Designing a minibinder for an MmcQ/YjbR family protein

The surface this binder covers is a patch of helices and adjoining loops, where hydrophobic side chains lie among polar and acidic ones. It belongs to the target, an MmcQ/YjbR family DNA-binding protein from Alphaproteobacteria. The binder has 72 residues and folds into two helices.

Target sequence: MPKLSVKQAEQRLIKFALTYPEAVLDHPWGHDAAKVKGKMFATFGGEANPKGEFSLTVKLPISAEMALTLPWVEQTDYGLGKAGWVTARLKSGDDFDLETMKGWIDQSYRAVAPKTLVKSLDPGTVR

Starting binder: EEKEISEPDVRLAMRAMRLFSRDINRRIRNLIKDKKSSGEERLREADSIERALKQHGKASIRFLRFVRKYLQ

Structure prediction before any mutation:
């Protein structure tokens, strides 16, 4: 597969996040925040990041410890201390794939969104 | 929380394990081929790789606990 630029990857992931039920995009202070019912589930650095870098902050109640083994993933630290919040910070050359990042967005949505919306996803199957 | 483990969650963890393995392999190859760094710098990288492997082992054991619940 051809390697996407970090900016192209960011845009693809924003579009993916916005396919989720009642997902809306907000632009706090140069970030691109995907929200559901007023709560962020996927926050991208957007224009707040240096050129050539992208960041994605998600809640991973299941995957956080494994994700943190990757060199471009760190625990999110804004005084929240909430279990499962991590930030991926990516630059050109970092080894990542979109399917993993999409899976993280899916897990985050399911952790953040109201249970009724989560139950509406893929009726009869999981994800 | 544990009751919400799914097959896609298991596959997602395995994808992350694959990325980790590729990163470690790359770091080890680079360490062997490095002709410019000092011995101290190379030893620090080896220590960093060791710490990453220990962290990954811990995460992998906890992942297995999720797999066991999925198999119920």
């Amino acid at each position: 597969m051809p390697k996407l630029s970090v900016k192209q990857a960011e845009q693809r992931l924003i579009k993916f996040a916005l396919t989720y039920p009642e997902a809306v995009l907000d632009h706090p202070w140069g970030h691109d925040a995907a929200k559901v019912k007023g709560k962020m589930f996927a926050t991208f650095g957007g224009e707040a990041n240096p050129k050539g870098e992208f960041s994605l902050t998600v809640k991973l109640p299941i995957s956080a410890e494994m994700a943190l083994t990757l060199p471009w993933v760190e625990q999110t630290d804004y005084g929240l201390g909430k279990a499962g919040w991590v930030t991926a910070r990516l630059k050109s050359g970092d080894d990542f794939d979109l399917e993993t990042m999409k899976g993280w967005i899916d897990q985050s949505y399911r952790a953040v969104a109201p249970k009724t919306l989560v139950k509406s996803l893929d009726p009869g199957t999981v994800r | 929380e544990e009751k919400e483990i799914s097959e896609p969650d298991v596959r997602l963890a395995m994808r992350a394990m694959r990325l980790f393995s590729r990163d470690i392999n790359r770091r080890i190859r680079n360490l062997i081929k490095d002709k410019k760094s000092s011995g101290e710098e190379r030893l620090r990288e080896a220590d960093s790789i060791e710490r990453a492997l220990k962290q990954h082992g811990k995460a992998s054991i906890r992942f297995l606990r999720f797999v066991r619940k999925y198999l119920q």

At the outset, the binder's first helix crosses target M66, L70, T100 and W104, while its second lies along target I62, E65 and T69. All structures and effects on binding here are computed, so they are plausible guesses and not measurements. Each variant mutates the current lead, the best binder so far, and is compared with it.

Would swapping the starting binder for I5T+A13F+A59L improve predicted binding? Loop residue I5 rests on target I62, A13 in the first helix grazes target M66, and A59 in the second sits against target E65 and M66.

Prediction: No, a large setback. No reliable binding position emerges. Leucine may be too bulky for position 59, though either other mutation could be responsible.

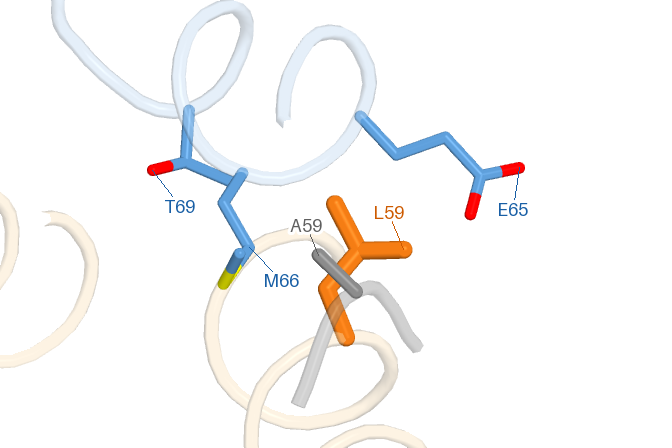
Binder mutation A59L beside target E65, M66 and T69, with the old side chain gray, the new one orange and target residues blue. Each close-up shows one of several predicted models, with close polar atoms joined by dashes; a bond that most other predictions lack is treated as absent in the text.

Is predicted binding lower or higher after L12V+F63A+F66M? Binder L12 nestles against target T100, G103 and W104. On the second helix, F63 brushes target M66 and F66 covers target I62.

Prediction: Much lower. The binder cannot be placed with confidence. All three side chains shrink, so lost packing is a plausible cause.

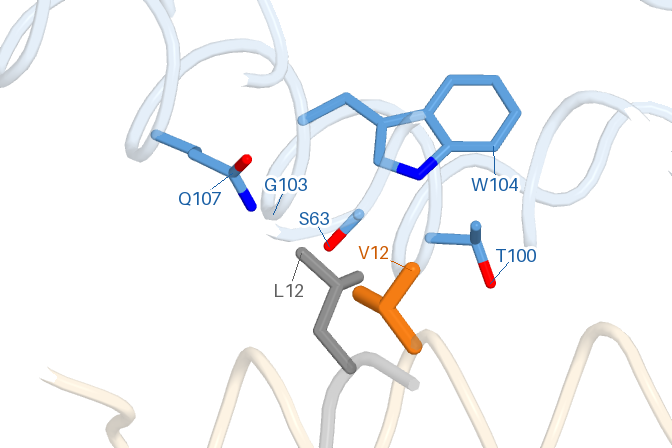
L12V with target S63, T100, G103, W104 and Q107.

If you tried D9M+L12S+R22Y, what outcome would you anticipate? Along the first helix, D9 just reaches target I62 and Q107, L12 lies against target W104, and R22 forms a salt bridge with target D95.

Prediction: A steep decline, with no dependable model of the complex. Serine offers little packing surface and tyrosine cannot keep the salt bridge, and either loss might matter.

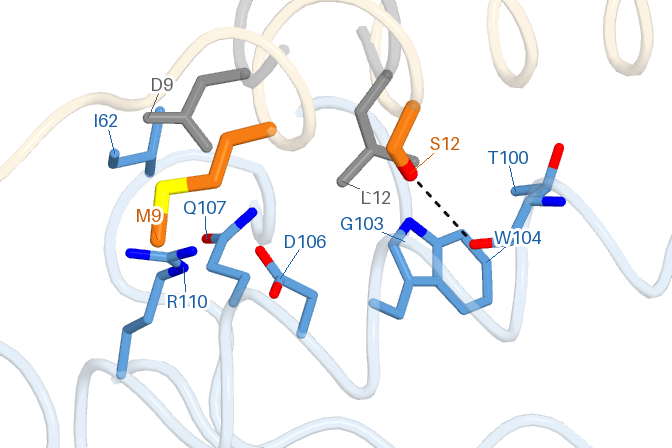
L12S and D9M near target I62, T100, G103, W104 and Q107.

Is A16M+R44E+F66R expected to be a weaker or stronger partner for the target? In the first helix, A16 scarcely reaches target M66 and L70. In the second, R44 has no lasting contact and F66 rests on target I62.

Prediction: Stronger, it appears, and this becomes the current lead. M16 packs against target M66, A67 and W104, while R66 hydrogen-bonds to the backbone of target P61. Methionine probably fills hydrophobic space that alanine leaves empty, though the credit cannot be divided among the mutations.

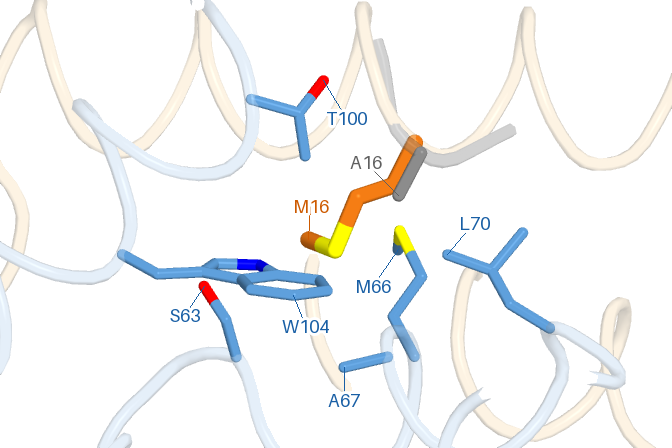
A16M among target M66, A67, L70 and W104.

Would swapping the current lead for D9E+L12N+M16I improve modelled binding? Binder D9 skims target I62 and Q107, while L12 and M16 both lean on target W104.

Prediction: No, it's a lateral change, and the lead stays. E9 meets target I62, N12 hydrogen-bonds to target W104 and the T100 backbone, and I16 keeps methionine's contacts while adding target L70. The new hydrogen bonds may make up for leucine's lost packing.

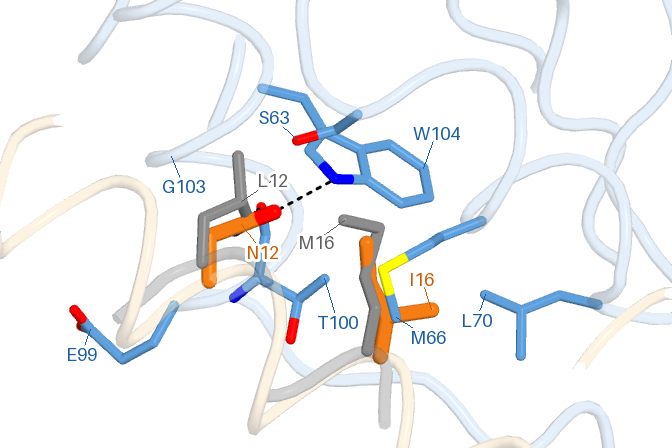
M16I and L12N with target M66, L70, T100, G103 and W104.

Is computed binding lower or higher after A13D+D47E+S60M? Binder A13 now sits against target M66. On the second helix, S60 grazes that same methionine and D47 makes no steady contact.

Prediction: Much higher, and all three mutations carry forward. D13 hydrogen-bonds to target S63 while staying against M66. Binder D9 gains packing with target I62 and a hydrogen bond to Q107, and binder M16 reaches target L70. Since E47 and M60 add no contacts, the likeliest contributor is the aspartate, a good acceptor for a serine hydroxyl.

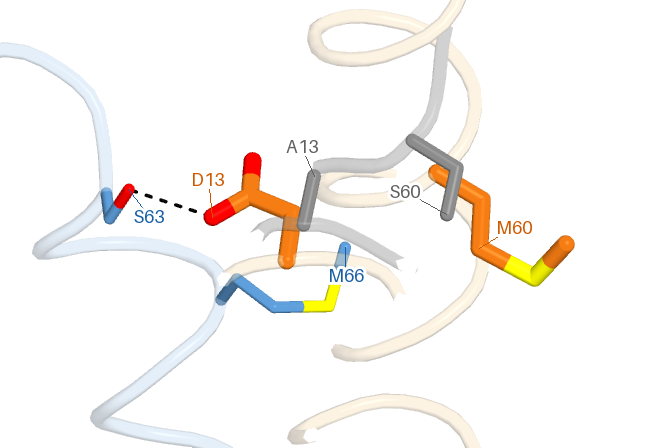
A13D and S60M beside target S63 and M66.

What would you anticipate for binding if you tried N25L+K33E+G57E? N25 and K33 belong to the binder's first helix and G57 to its second, and none touches the target consistently.

Prediction: Essentially no change, so the lead is kept. The replacements also stay off the target, which probably explains their lack of effect.

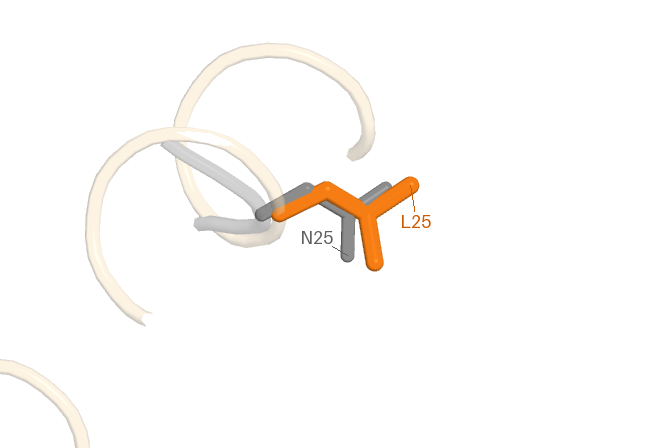
N25L, with no target residue near enough to draw.

Is P8L+D9E+D23N predicted to be a weaker or stronger partner? In the first helix, P8 brushes target D106, D9 touches target I62 and hydrogen-bonds to Q107, and D23 lies on target P71.

Prediction: Weaker, it appears. L8 reaches target R110, G124 and T125, and N23 stays on target P71, but E9 lacks the bond to target Q107. Glutamate may be too long for that bond. This would fit its harmless appearance earlier, when the lead had no such bond to lose.

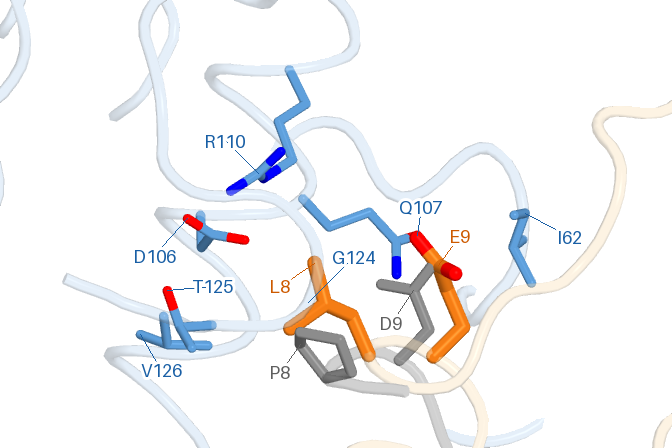
P8L and D9E with target I62, D106, Q107, R110, G124 and T125.

Would adopting D13I+L19T+R66I improve expected binding? Binder D13 hydrogen-bonds to target S63, and L19, further along the first helix, lies among target L70, W72, D95 and T100. Binder R66 now rests on target I62 and bonds to its backbone.

Prediction: No, a severe setback. No trustworthy arrangement of the pair is found. The mutations remove hydrogen-bonding groups and shrink a hydrophobic contact, and all introduce beta-branched residues, which can fit helices less comfortably. Any of these might contribute.

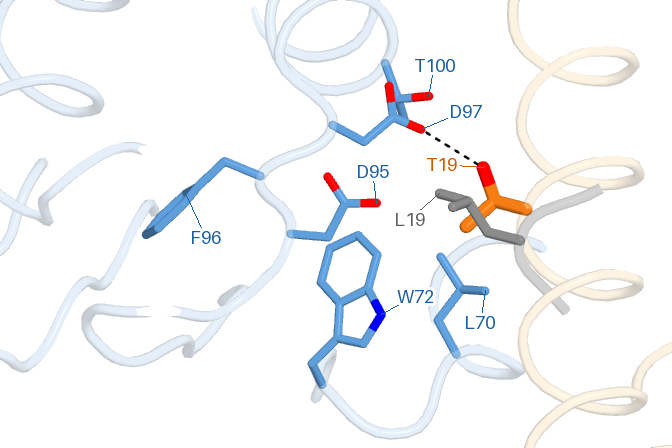
L19T among target L70, W72, D95, F96, D97 and T100.

Does predicted binding fall or rise after P8A+M16Y+R66I? Binder P8 skims target D106, M16 fits among target M66, A67, L70 and W104, and R66 holds target I62.

Prediction: It falls sharply, and the binder's placement is uncertain. A rigid tyrosine ring may not suit the space that flexible methionine fills, but R66I is an equally reasonable suspect.

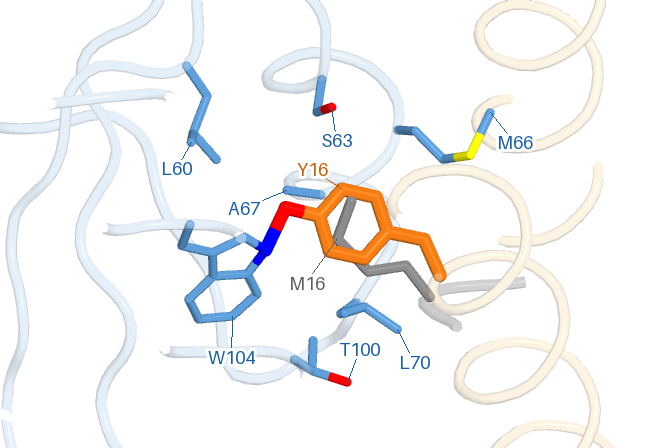
M16Y with target S63, M66, A67, L70 and W104.

If you made P8A+D13Q+N25E, what would you expect? Binder P8 has only a glancing contact with target D106, D13 engages target S63 and M66, and N25 is off the interface.

Prediction: A decline. A8 and E25 make no steady contact, and Q13 keeps target M66 but loses the hydrogen bond to S63. Binder D9 also lets go of target I62 and Q107, which suggests that the short aspartate at 13 helps seat this stretch of helix.

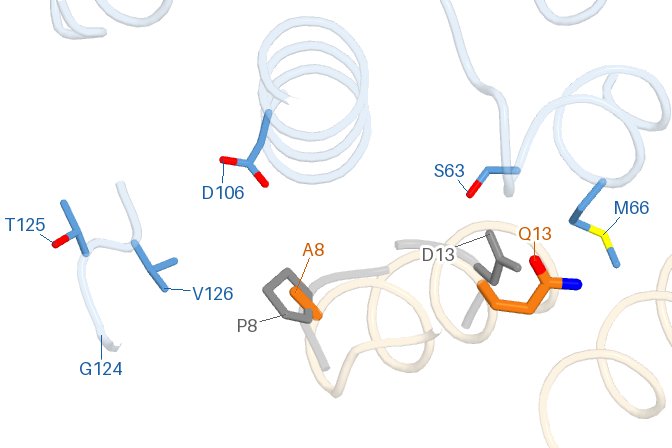
D13Q and P8A near target S63, M66, D106 and V126.

Is V10M+G57E+R62S modelled as a weaker or stronger partner? Binder V10 and G57 have no lasting contacts, while R62, on the second helix, lies against target E65 in a salt bridge.

Prediction: Stronger, it appears, making this the current lead. S62 hydrogen-bonds to target E65, M10 and E57 stay off the target, and R66 loses its bond to the target I62 backbone. The contacts do not readily explain the gain, though a small hydrogen-bond donor may sit more easily beside E65.

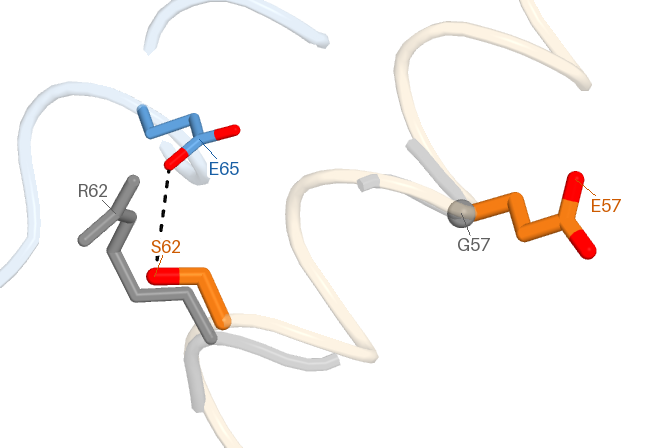
R62S and G57E with target E65.

Would trading the current lead for M16Y+M60G+R66I improve predicted binding? Binder M16 occupies the hydrophobic patch around target W104, M60 grazes target M66, and R66 leans on target I62.

Prediction: No, a major setback, with no convincing bound structure. M16Y and R66I again fare poorly together, and glycine may also loosen the second helix.

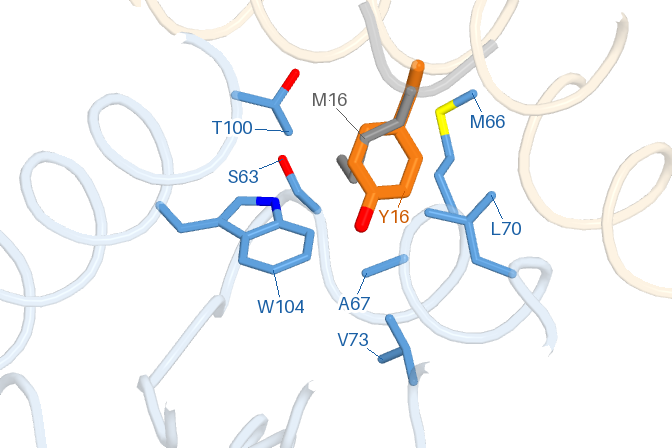
M16Y among target M66, A67, L70, V73 and W104.

Is expected binding lower or higher after L19M+A59E+R66N? Binder L19 touches target L70, W72, D95 and T100, A59 sits against target E65 and M66, and R66 covers target I62.

Prediction: Lower. M19 keeps similar contacts, exchanging target D95 for F96. E59 reaches target T69 but brings a negative charge close to target E65, N66 falls out of contact, and binder Q55 parts from target L68 and T69. Charge repulsion and lost packing are both plausible causes.

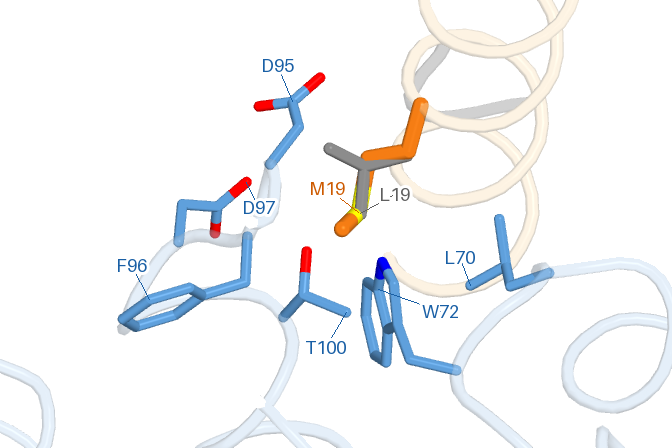
L19M beside target L70, W72, D95, F96 and T100.

What outcome would you anticipate from K3R+K58M+F63K? K3, in the binder's opening loop, lies across target P61 and I62. On the second helix, K58 and F63 lightly touch target E65 and M66, respectively.

Prediction: A decline. R3 keeps target I62 but not P61, M58 has no steady contact, and K63 still only grazes target M66. These small shifts leave the cause unclear, although removing a lysine near the acidic target E65 may play a part.

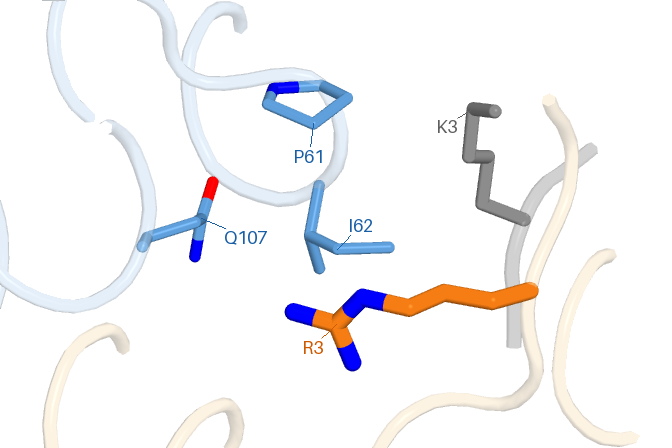
K3R with target P61, I62 and Q107.

Is D9Y+D13S+F63E computed to be a weaker or stronger partner? Binder D9 and D13 hydrogen-bond to target Q107 and S63, respectively, and F63 brushes target M66.

Prediction: Far weaker, it appears. Y9 touches target I62 without bonding to Q107, S13 loses steady contact, and E63 stays marginal. Binder K3 and I5 also come away from target I62. Losing both aspartates probably unseats this end of the binder.

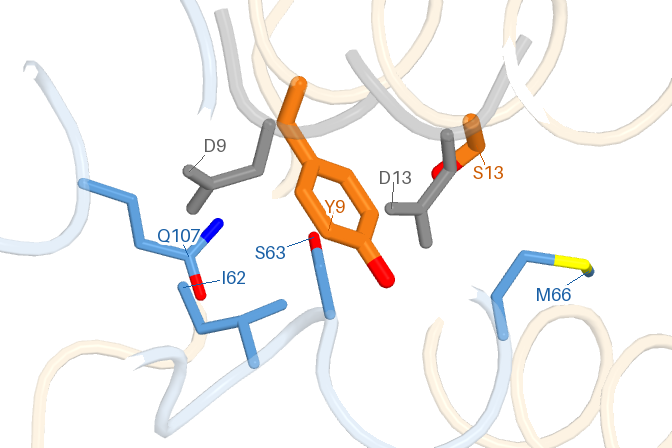
D9Y and D13S beside target I62, S63, M66 and Q107.

Would switching to D13I+M16Y+S62R improve modelled binding? Binder D13 engages target S63 and M66, M16 nestles among target M66, A67, L70 and W104, and S62 hydrogen-bonds to target E65.

Prediction: No, a large setback. Y16 keeps that packing and hydrogen-bonds to target S63 and W104, and R62 regains its salt bridge. However, I13 hardly reaches target M66, binder I5 and D9 leave target I62, and D9 sits near the like-charged target D106. The bulky ring, the missing aspartate or both may shift the helix at a cost the new bonds cannot repay.

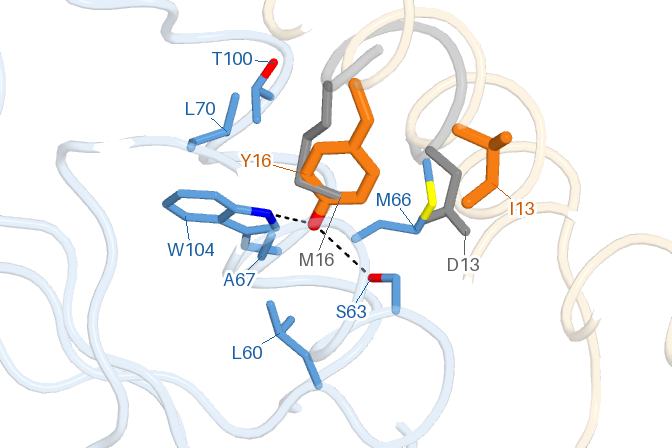
M16Y and D13I with target S63, M66, A67, L70 and W104.

Is predicted binding lower or higher after M16A+E47D+R66F? Each mutation restores a starting residue. Binder M16 spans target M66, A67, L70 and W104, E47 is off the interface, and R66 rests on target I62.

Prediction: Lower. A16 only skims target M66 and L70, while F66 still covers target I62 and D47 stays out of contact. The vacated hydrophobic space is the likeliest cause, though position 66 changes too.

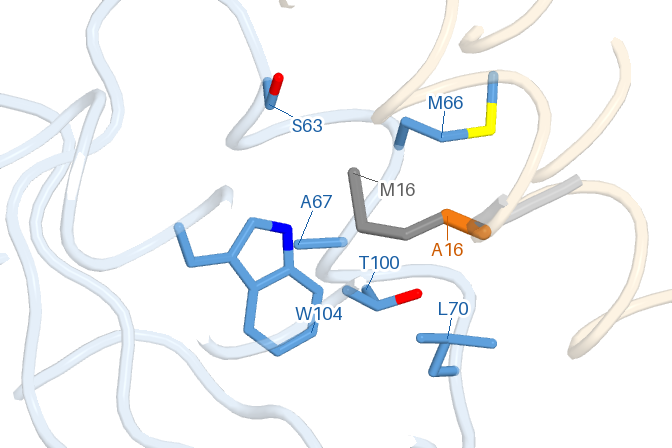
M16A among target M66, A67, L70 and W104.

If you tried D9E+R15L+L19F, what would you expect for binding? Along the first helix, D9 hydrogen-bonds to target Q107, R15 lies against target E99, and L19 touches target L70, W72, D95 and T100.

Prediction: A decline. E9 touches target I62 but again misses the bond to Q107. L15 stays on target E99 without a complementary charge, and F19 trades target L70 and W72 for F96 and D97. The ring may fit leucine's site poorly, but each mutation could contribute.

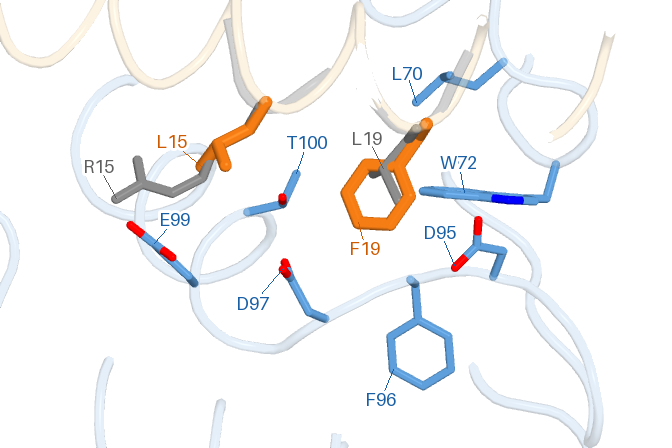
L19F and R15L near target L70, W72, F96, D97, E99 and T100.

The best design overall is the current lead, V10M+A13D+A16M+R44E+D47E+G57E+S60M+R62S+F66R. It is predicted to bind far better than the starting binder, and its interface is modelled with confidence.

Final binder: EEKEISEPDMRLDMRMMRLFSRDINRRIRNLIKDKKSSGEERLEEAESIERALKQHEKAMISFLRRVRKYLQ

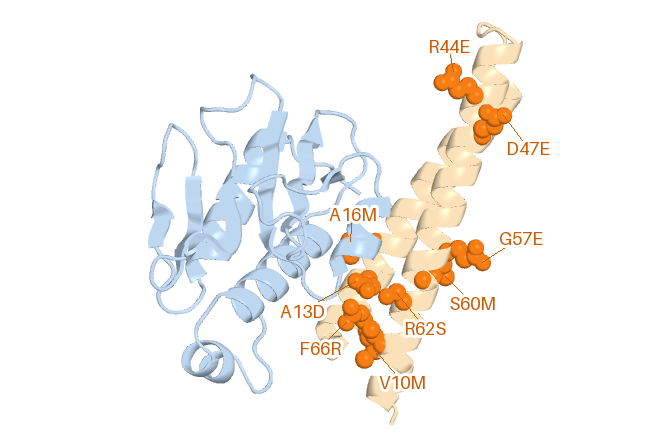
The whole final complex, with the target pale blue, the binder pale orange and side chains that differ from the start as orange spheres.

Because mutations always come in groups here, the lessons for individual positions are inferences. The predictions favor medium-sized hydrophobic side chains along the binder's first helix: L12 against target T100, G103 and W104, M16 among target M66, A67, L70 and W104, and L19 beside target L70 and W72. Isoleucine at 16 together with a hydrogen-bonding asparagine at 12 also appears acceptable.

Beside this core, they favor short polar residues, with binder D9 bonding to target Q107, D13 to target S63 and S62 to target E65. A small alanine at binder position 59 suits the close approach to target E65 and M66. At the edges, the favored design keeps binder K3, I5 and R66 around target I62, R15 on target E99, and R22 paired with target D95.

The predictions disfavor variants with alanine or tyrosine at binder position 16, valine or serine at 12, or leucine or glutamate at 59, as well as those that replace L19, R66 or either hydrogen-bonded aspartate. Above all, they favor filling the target's hydrophobic patch while keeping the neighboring hydrogen bonds to its S63 and Q107 intact.